The target is the LCCL domain of human cochlin: APIAITCFTRGLDIRKEKADVLCPGGCPLEEFSVYGNIVYASVSSICGAAVHRGVISNSGGPVRVYSLPGRENYSSVDANGIQSQMLSRWSASF

The starting minibinder: NEEEEEKELLLDLARLIIQEYERFLKSNKKDRKRIARKLKNLKPEYKELMKKVKNLSPEDSKLVSKGKIKMSFIIKEASQ

Modelled complex:
């Protein structure tokens, strides 16, 4: 069963290699912190990254989160109503 | 182990804060406010990690201190 999370829960807050989570609907899009595209720095909001990626809309829904290695850079991309941010380096991704 | 993970996170956060500081300097008033809110939300975690993490190299300690200073500046400046 998916674990209910908040609009502000970050990838780094999940301590599993794989987790099924349930994002709430109606999150404030401008308050999402999202770093990257396709692969996101773990400081990013899970639900924000999921909307940015297109796997859910801001009406919410289930999201599967995987732990991935960190990257030396993350790109800034405008997608699905969210402008992600560049980040030079972070030690873990999702 | 947990100690190395906490050190890694602290250094990651320091670098992120310094990057946000550079963005803050180039940002309009609206974006400055949003950056400050993000850093206000990070502040408790950063302070807790600073207390927990020990035995930083001089280079890493300088980076962490710079992060604290820049974060404080952003929060103060945006409150005006």
């Amino acid at each position: 069963a998916p674990i209910a999370i908040t609009c502000f829960t970050r990838g780094l807050d999940i301590r599993k290699e794989k987790a099924d989570v349930l994002c709430p609907g109606g999150c404030p899009l401008e308050e999402f912190s999202v770093y990257g595209n396709i692969v996101y720095a773990s400081v990013s909001s899970i639900c924000g990254a999921a909307v940015h990626r297109g796997v859910i809309s801001n009406s919410g829904g289930p999201v599967r989160v995987y732990s991935l290695p960190g990257r030396e850079n993350y790109s800034s991309v405008d997608a699905n109503g969210i402008q992600s941010q560049m980040l030079s380096r972070w030690s873990a991704s999702f | 182990n947990e100690e190395e993970e906490e050190k890694e996170l602290l250094l990651d956060l320091a670098r992120l804060i310094i990057q946000e500081y550079e963005r803050f300097l180039k940002s309009n008033k609206k974006d400055r406010k949003r950056i400050a809110r993000k850093l206000k939300n990070l502040k408790p975690e950063y302070k807790e990690l600073m207390k927990k993490v020990k035995n930083l190299s001089p280079e890493d300690s300088k980076l962490v201190s710079k992060g604290k200073i820049k974060m404080s500046f952003i929060i103060k400046e945006a409150s005006q």

Every structure and every effect on binding described here is a computed prediction, not a measurement.

## Candidate 1

Are the binder replacements L16F, E45I, K66I and M71F an upgrade over the starting design, our first baseline?

Result: No, they are a predicted downgrade. Binder Phe16 keeps leucine's contacts with target Tyr35, Val43 and Trp90 but loses Leu87. Binder Ile45 gives up the salt bridge to target Arg10 and rests against target Leu12, and the whole binder shifts. Either loss could contribute, while binder positions 66 and 71 make no lasting contact.

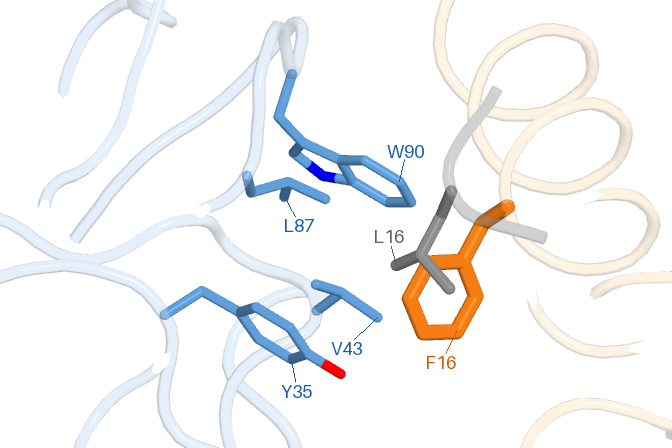
L16F, with the old side chain in gray, the new one in orange, and target Tyr35, Val43, Leu87 and Trp90 in blue. Only one of the repeated predictions is pictured each time, with dashes for its possible hydrogen bonds; only those that persist from model to model count as bonds in the text.

## Candidate 2

What do E8S, E20Q and E45F do to affinity for the target?

Result: They sharply lower predicted affinity, and the binder can no longer be placed reliably. In the baseline, binder Glu8 touches target Ser91, binder Glu20 hydrogen-bonds to target Tyr35 and Gln85, and binder Glu45 pairs with target Arg10. Removing these carboxylates together may strip away polar anchors that orient the helices.

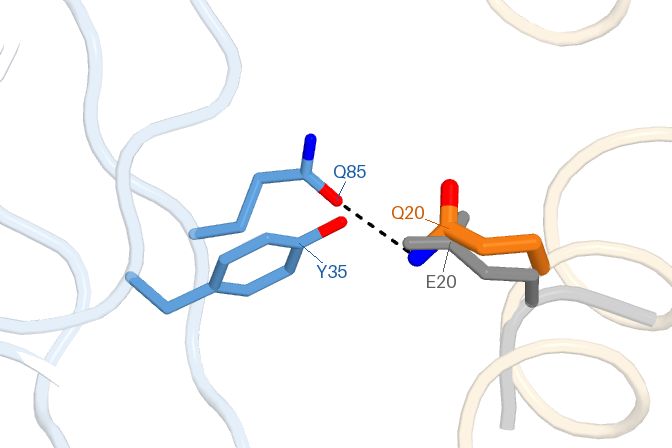
E20Q beside target Tyr35 and Gln85.

## Candidate 3

Do L13M, L16M, Q19H and K38H favour binding or disfavour it?

Result: They are predicted to disfavour it. Binder Met13 still meets target Trp90, but binder Met16 loses target Val43. Binder His19 drops the hydrogen bond to the backbone of target Ser88, and binder His38 trades bonds with target Tyr35 and Gln85 for a bond to Ser33. Several small losses may be adding up.

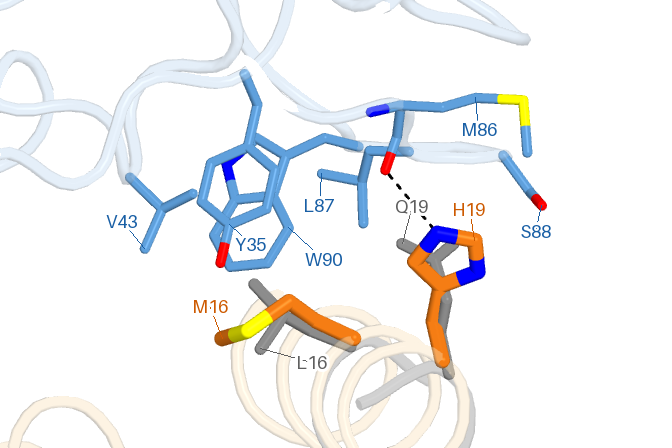
L16M and Q19H with target Tyr35, Val43, Met86, Leu87, Ser88 and Trp90.

## Candidate 4

Are L25K, K47L, D60E and K68Y an upgrade over the baseline?

Result: No, the prediction is a sideways move, so the baseline stays. None of these positions engages the target steadily, before or after. Hydrogen bonds from binder Gln19 and Arg34 to the backbones of target Ser88 and Glu30, respectively, disappear without an evident net cost.

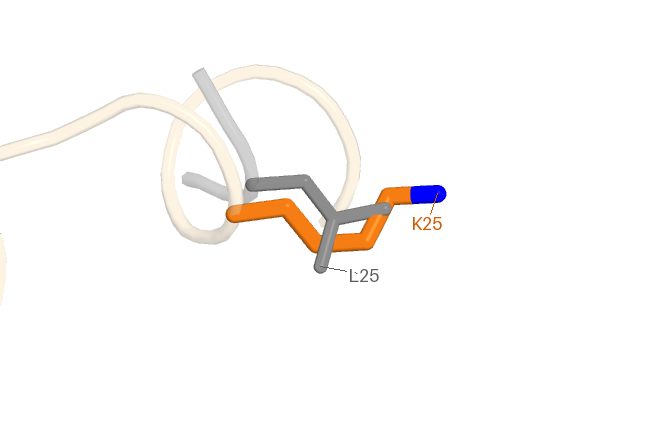
L25K, with no target residue near enough to be drawn.

## Candidate 5

What happens to affinity with S27K, R34K and P58E?

Result: Predicted affinity falls. Binder Arg34 hydrogen-bonds to the backbone of target Glu30, whereas the shorter lysine only grazes that residue. A salt bridge appears between binder Glu5 and target Arg15. The lost bond is a possible cause, but it also vanishes harmlessly in candidate 4, so the other replacements may matter despite lacking steady contacts.

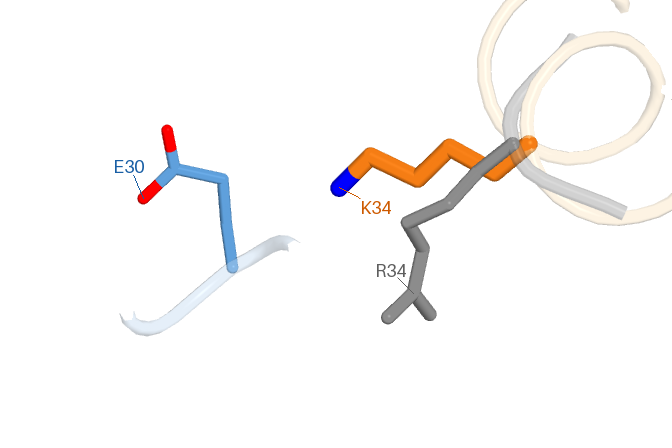
R34K next to target Glu30.

## Candidate 6

Does L13F favour binding or disfavour it?

Result: It slightly favours predicted binding, and this becomes the baseline. Binder Phe13 lies against target Trp90 as leucine does, and its flat aromatic ring may fit the indole better. Elsewhere, binder Arg34 exchanges its backbone hydrogen bond with target Glu30 for a salt bridge. As the only replacement, L13F earns the credit.

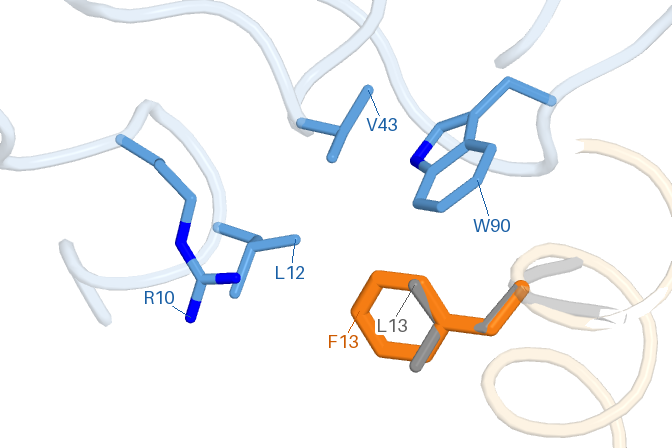
L13F among target Arg10, Leu12, Val43 and Trp90.

## Candidate 7

Are E6D, Q19M and S79A an upgrade over the new baseline?

Result: No, they are a sideways move for modelled binding and are not kept. Binder Met19 replaces glutamine's hydrogen bonds with packing along target Met86, Leu87 and Ser88. Meanwhile, binder Arg23 reaches target Gln85 and bonds to the Met86 backbone, which may compensate. Binder positions 6 and 79 have no regular partner on the target.

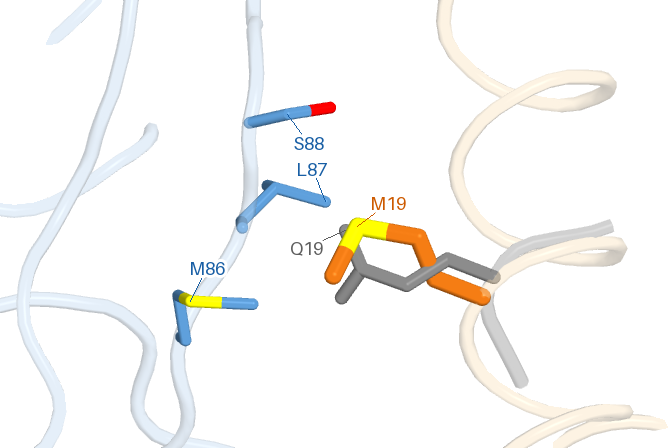
Q19M alongside target Met86, Leu87 and Ser88.

## Candidate 8

What do D12M, F13W, Q19N and K30H do to affinity?

Result: Computed affinity drops steeply, with no dependable bound arrangement. In the baseline, binder Asp12 sits against target Trp90 and hydrogen-bonds to both the side chain and backbone of target Ser91. Methionine cannot reproduce those bonds, and a bulkier binder Trp13 might crowd the same patch, though neither effect is isolated.

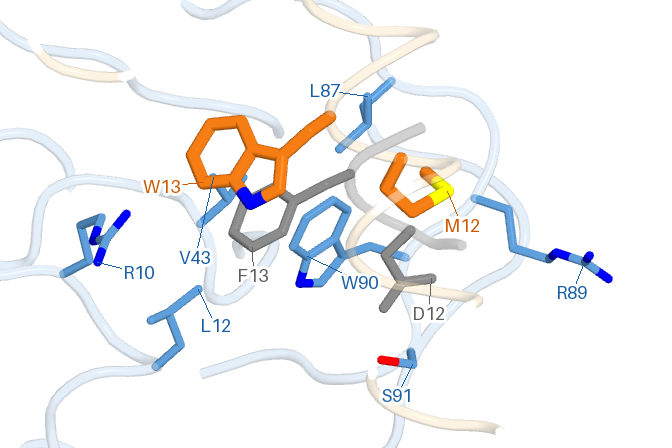
D12M and F13W with target residues including Val43, Trp90 and Ser91.

## Candidate 9

Do Q19E, S61A and I74V favour binding or disfavour it?

Result: They strongly disfavour predicted binding, leaving the binder's placement uncertain. Of the binder residues replaced, only Gln19 steadily contacts the target, bonding to its Met86 and Ser88. Glutamate has nearly the same shape but cannot donate hydrogen bonds, and its negative charge may sit poorly beside the loop's carbonyl oxygens.

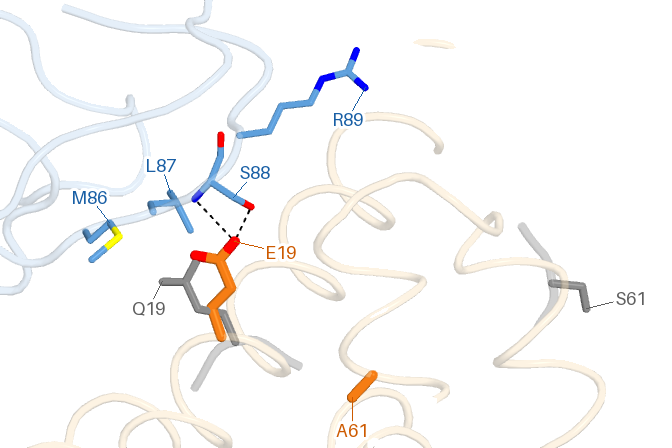
Q19E and S61A, with target Met86, Leu87, Ser88 and Arg89.

## Candidate 10

Are L9W, F13V, E20L and L42A an upgrade?

Result: No, they are a large predicted downgrade, and no trustworthy complex emerges. Binder Leu9 and Phe13 both lean on target Trp90 in the baseline, so enlarging one while shrinking the other may spoil the fit. Binder Leu20 also cannot keep glutamate's hydrogen bond to target Tyr35.

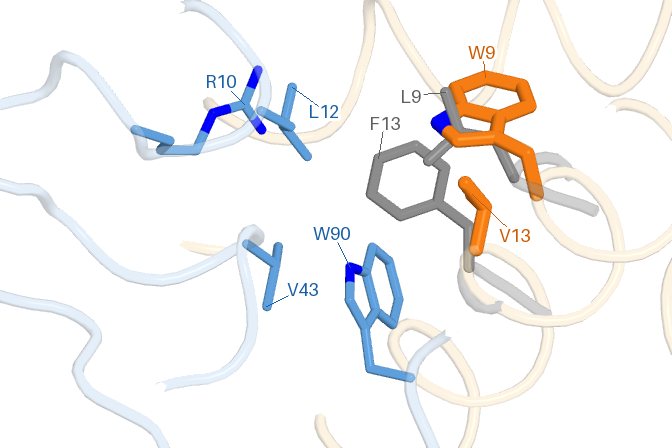
F13V and L9W near target Arg10, Leu12, Val43 and Trp90.

## Candidate 11

How does affinity respond to F13L, Q19N, K43R and G67A?

Result: It is expected to fall. Returning binder position 13 to leucine undoes a small gain, and the salt bridge from binder Arg34 to target Glu30 disappears. Binder Asn19 retains target Met86 and Leu87 but no longer bonds to Ser88, perhaps because it is shorter than glutamine. The other replacements form no lasting contacts.

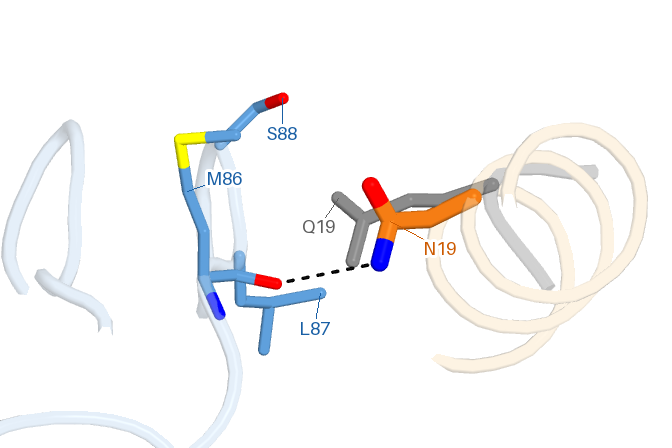
Q19N facing target Met86, Leu87 and Ser88.

## Candidate 12

Do Q19I, R32K and I69E favour binding or disfavour it?

Result: They favour modelled binding, and all three enter the baseline. Binder Ile19 gives up glutamine's hydrogen bonds and nestles against target Leu87 and Ser88, while binder Arg23 picks up target Gln85 and the Met86 backbone. Candidate 7 makes a similar exchange without a gain, so the stiffer, branched isoleucine may fit better than methionine. Binder Lys32 and Glu69 lack steady contacts but could contribute indirectly.

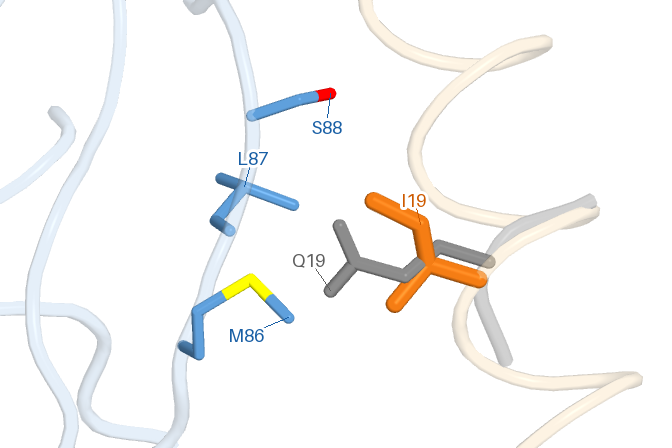
Q19I beside target Met86, Leu87 and Ser88.

## Candidate 13

Are D12I, E20F and E45Y an upgrade over this baseline?

Result: No, the prediction is a severe downgrade, with no reliable placement. The replacements remove the carboxylates through which binder Asp12, Glu20 and Glu45 hold target Ser91, Tyr35 and Arg10, respectively. Extra hydrophobic bulk seems a poor substitute for these polar interactions, though their individual worth is unresolved.

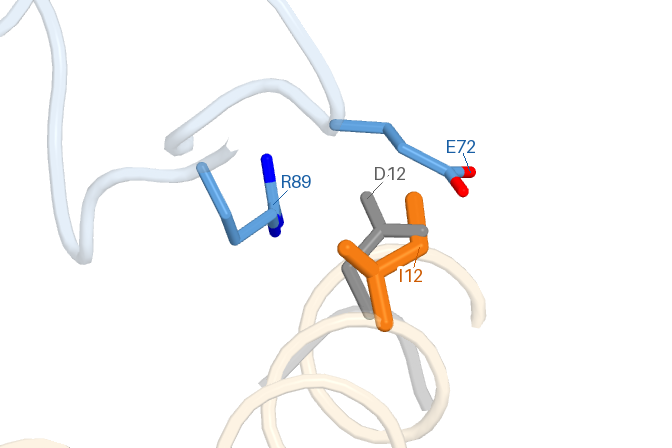
D12I, with the old binder laid onto the new pose, near target Glu72 and Arg89.

## Candidate 14

What do E8K, R15W and K30R do to affinity?

Result: They greatly lower predicted affinity. Binder Trp15 removes a positive charge from beside target Arg89, lies against that residue and hydrogen-bonds to target Ser88, all of which looks attractive locally. However, binder Leu16 loses target Val43, and binder Ile19 loses target Leu87 and Ser88. The new contacts may come at the expense of more valuable packing.

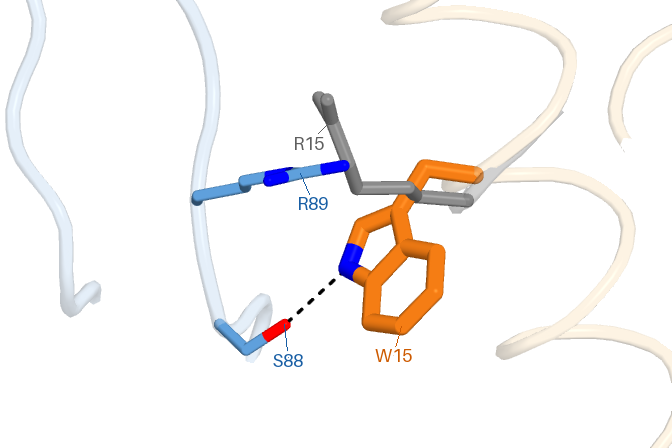
R15W with target Ser88 and Arg89.

## Candidate 15

Does L42W favour binding or disfavour it?

Result: Neither, the prediction suggests, so the baseline stands. Binder Leu42 only brushes target Arg10, whereas tryptophan reaches target Val43, as binder Phe13 now does too. But binder Ile19 and Arg23 lose their packing against target Leu87, Ser88 and Gln85. Gains on one side appear to cancel losses on the other.

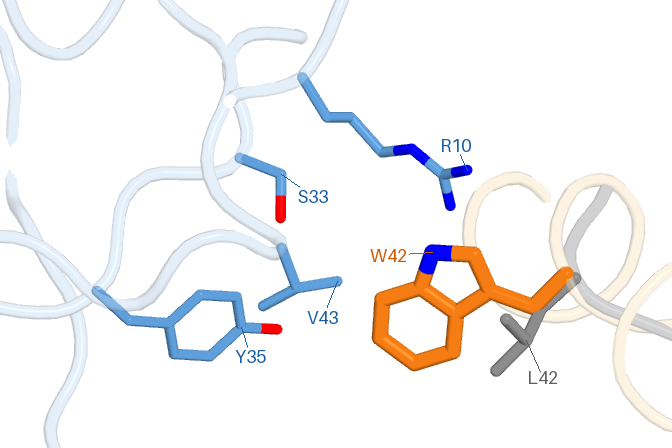
L42W among target Arg10, Ser33, Tyr35 and Val43.

## Candidate 16

Is R15T an upgrade over the baseline?

Result: No, it is a downgrade in computed binding. Binder Arg15 sits near the like-charged target Arg89, while threonine is neutral and just skims target Ser88. Yet binder Leu16 again loses target Val43, and binder Arg34 loses a salt bridge to target Glu31. The long arginine may help seat the helix, so an apparent charge clash is not always worth removing.

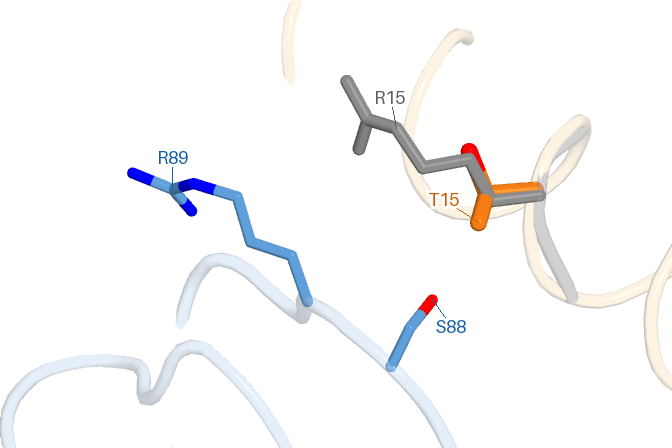
R15T near target Ser88 and Arg89.

## Candidate 17

What happens to affinity with R34K, K47I, K66L and S72E?

Result: Predicted affinity is about unchanged, and none is carried forward. Binder Lys34 keeps the hydrogen bond to the backbone of target Glu30 but loses arginine's salt bridges to target Glu30 and Glu31. The other positions make no steady contact. Those bridges may be dispensable, unless the accompanying replacements offset their loss.

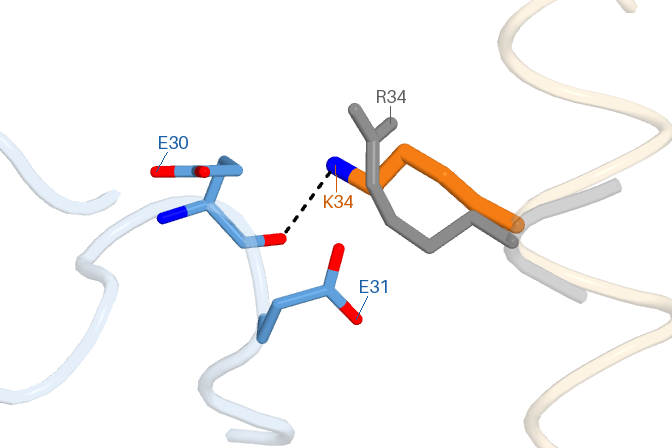
R34K beside target Glu30 and Glu31.

## Candidate 18

Do I17F, Y21H, N41K and K68Y favour binding or disfavour it?

Result: They slightly favour predicted binding, and all four are kept. Binder Lys41 makes glancing contact with target Phe8, and the others have no steady partner. Elsewhere, binder Glu5 pairs with target Arg15 and binder Phe13 reaches target Val43. The replaced residues' own contacts do not explain the gain, which may reflect a subtle reseating of the helices.

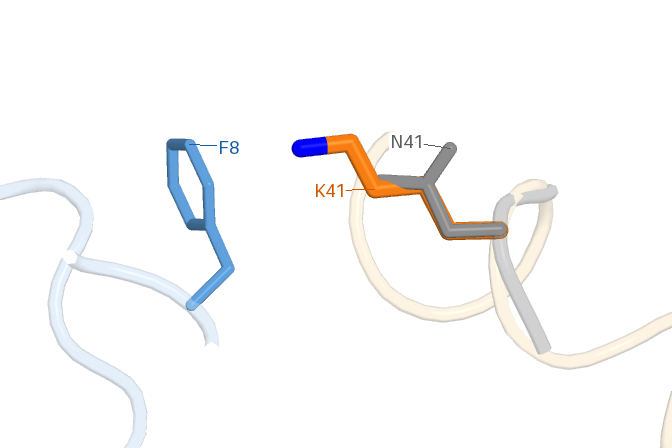
N41K next to target Phe8.

## What the target wants

Candidate 18 is the best design overall, carrying L13F, I17F, Q19I, Y21H, R32K, N41K, K68Y and I69E. Its predicted binding is far better than the starting design's, although confidence in the modelled interface is only moderate.

Final sequence: NEEEEEKELLLDFARLFIIEHERFLKSNKKDKKRIARKLKKLKPEYKELMKKVKNLSPEDSKLVSKGYEKMSFIIKEASQ

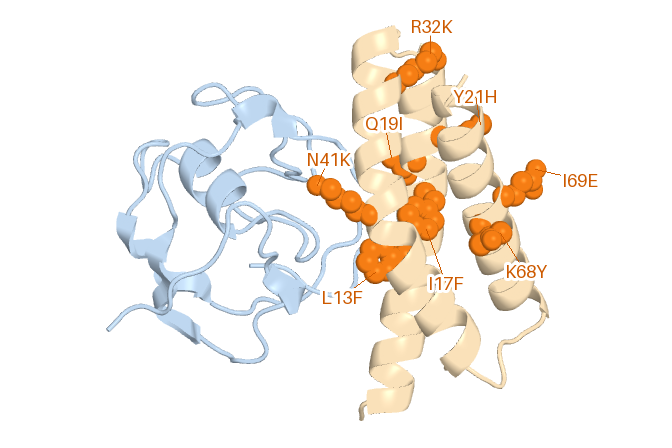
The whole final complex, with the target in pale blue, the binder in pale orange and side chains that differ from the start as orange spheres.

The predictions favour a hydrophobic stripe along the binder's first helix. Binder Leu9, Phe13 and Leu16 gather around target Trp90, with Leu16 also spanning target Tyr35, Val43 and Leu87. Phenylalanine at binder position 13 is the only gain traced to a single replacement. At binder position 19, isoleucine accompanies an improvement and methionine appears tolerated, while histidine, asparagine and glutamate occur only in poorer candidates.

Around that stripe, the predictions favour keeping the binder's acidic Asp12, Glu20 and Glu45 opposite target Ser91, Tyr35 and Arg10. On the basic side, binder Arg34 and Arg37 meet the target's Glu30 and Glu31 patch, binder Lys38 bonds to target Tyr35, and binder Arg23 bonds to target Gln85. Binder Arg15 is also worth retaining despite its like-charged neighbour.

The predictions argue against exchanging the binder's acidic anchors for hydrophobic residues, although those replacements are only tested in groups. They also discourage changes that loosen the packing of binder Leu16, and offer no reward for added bulk that wins a local contact while binder Ile19 loses its hold on the target's loop.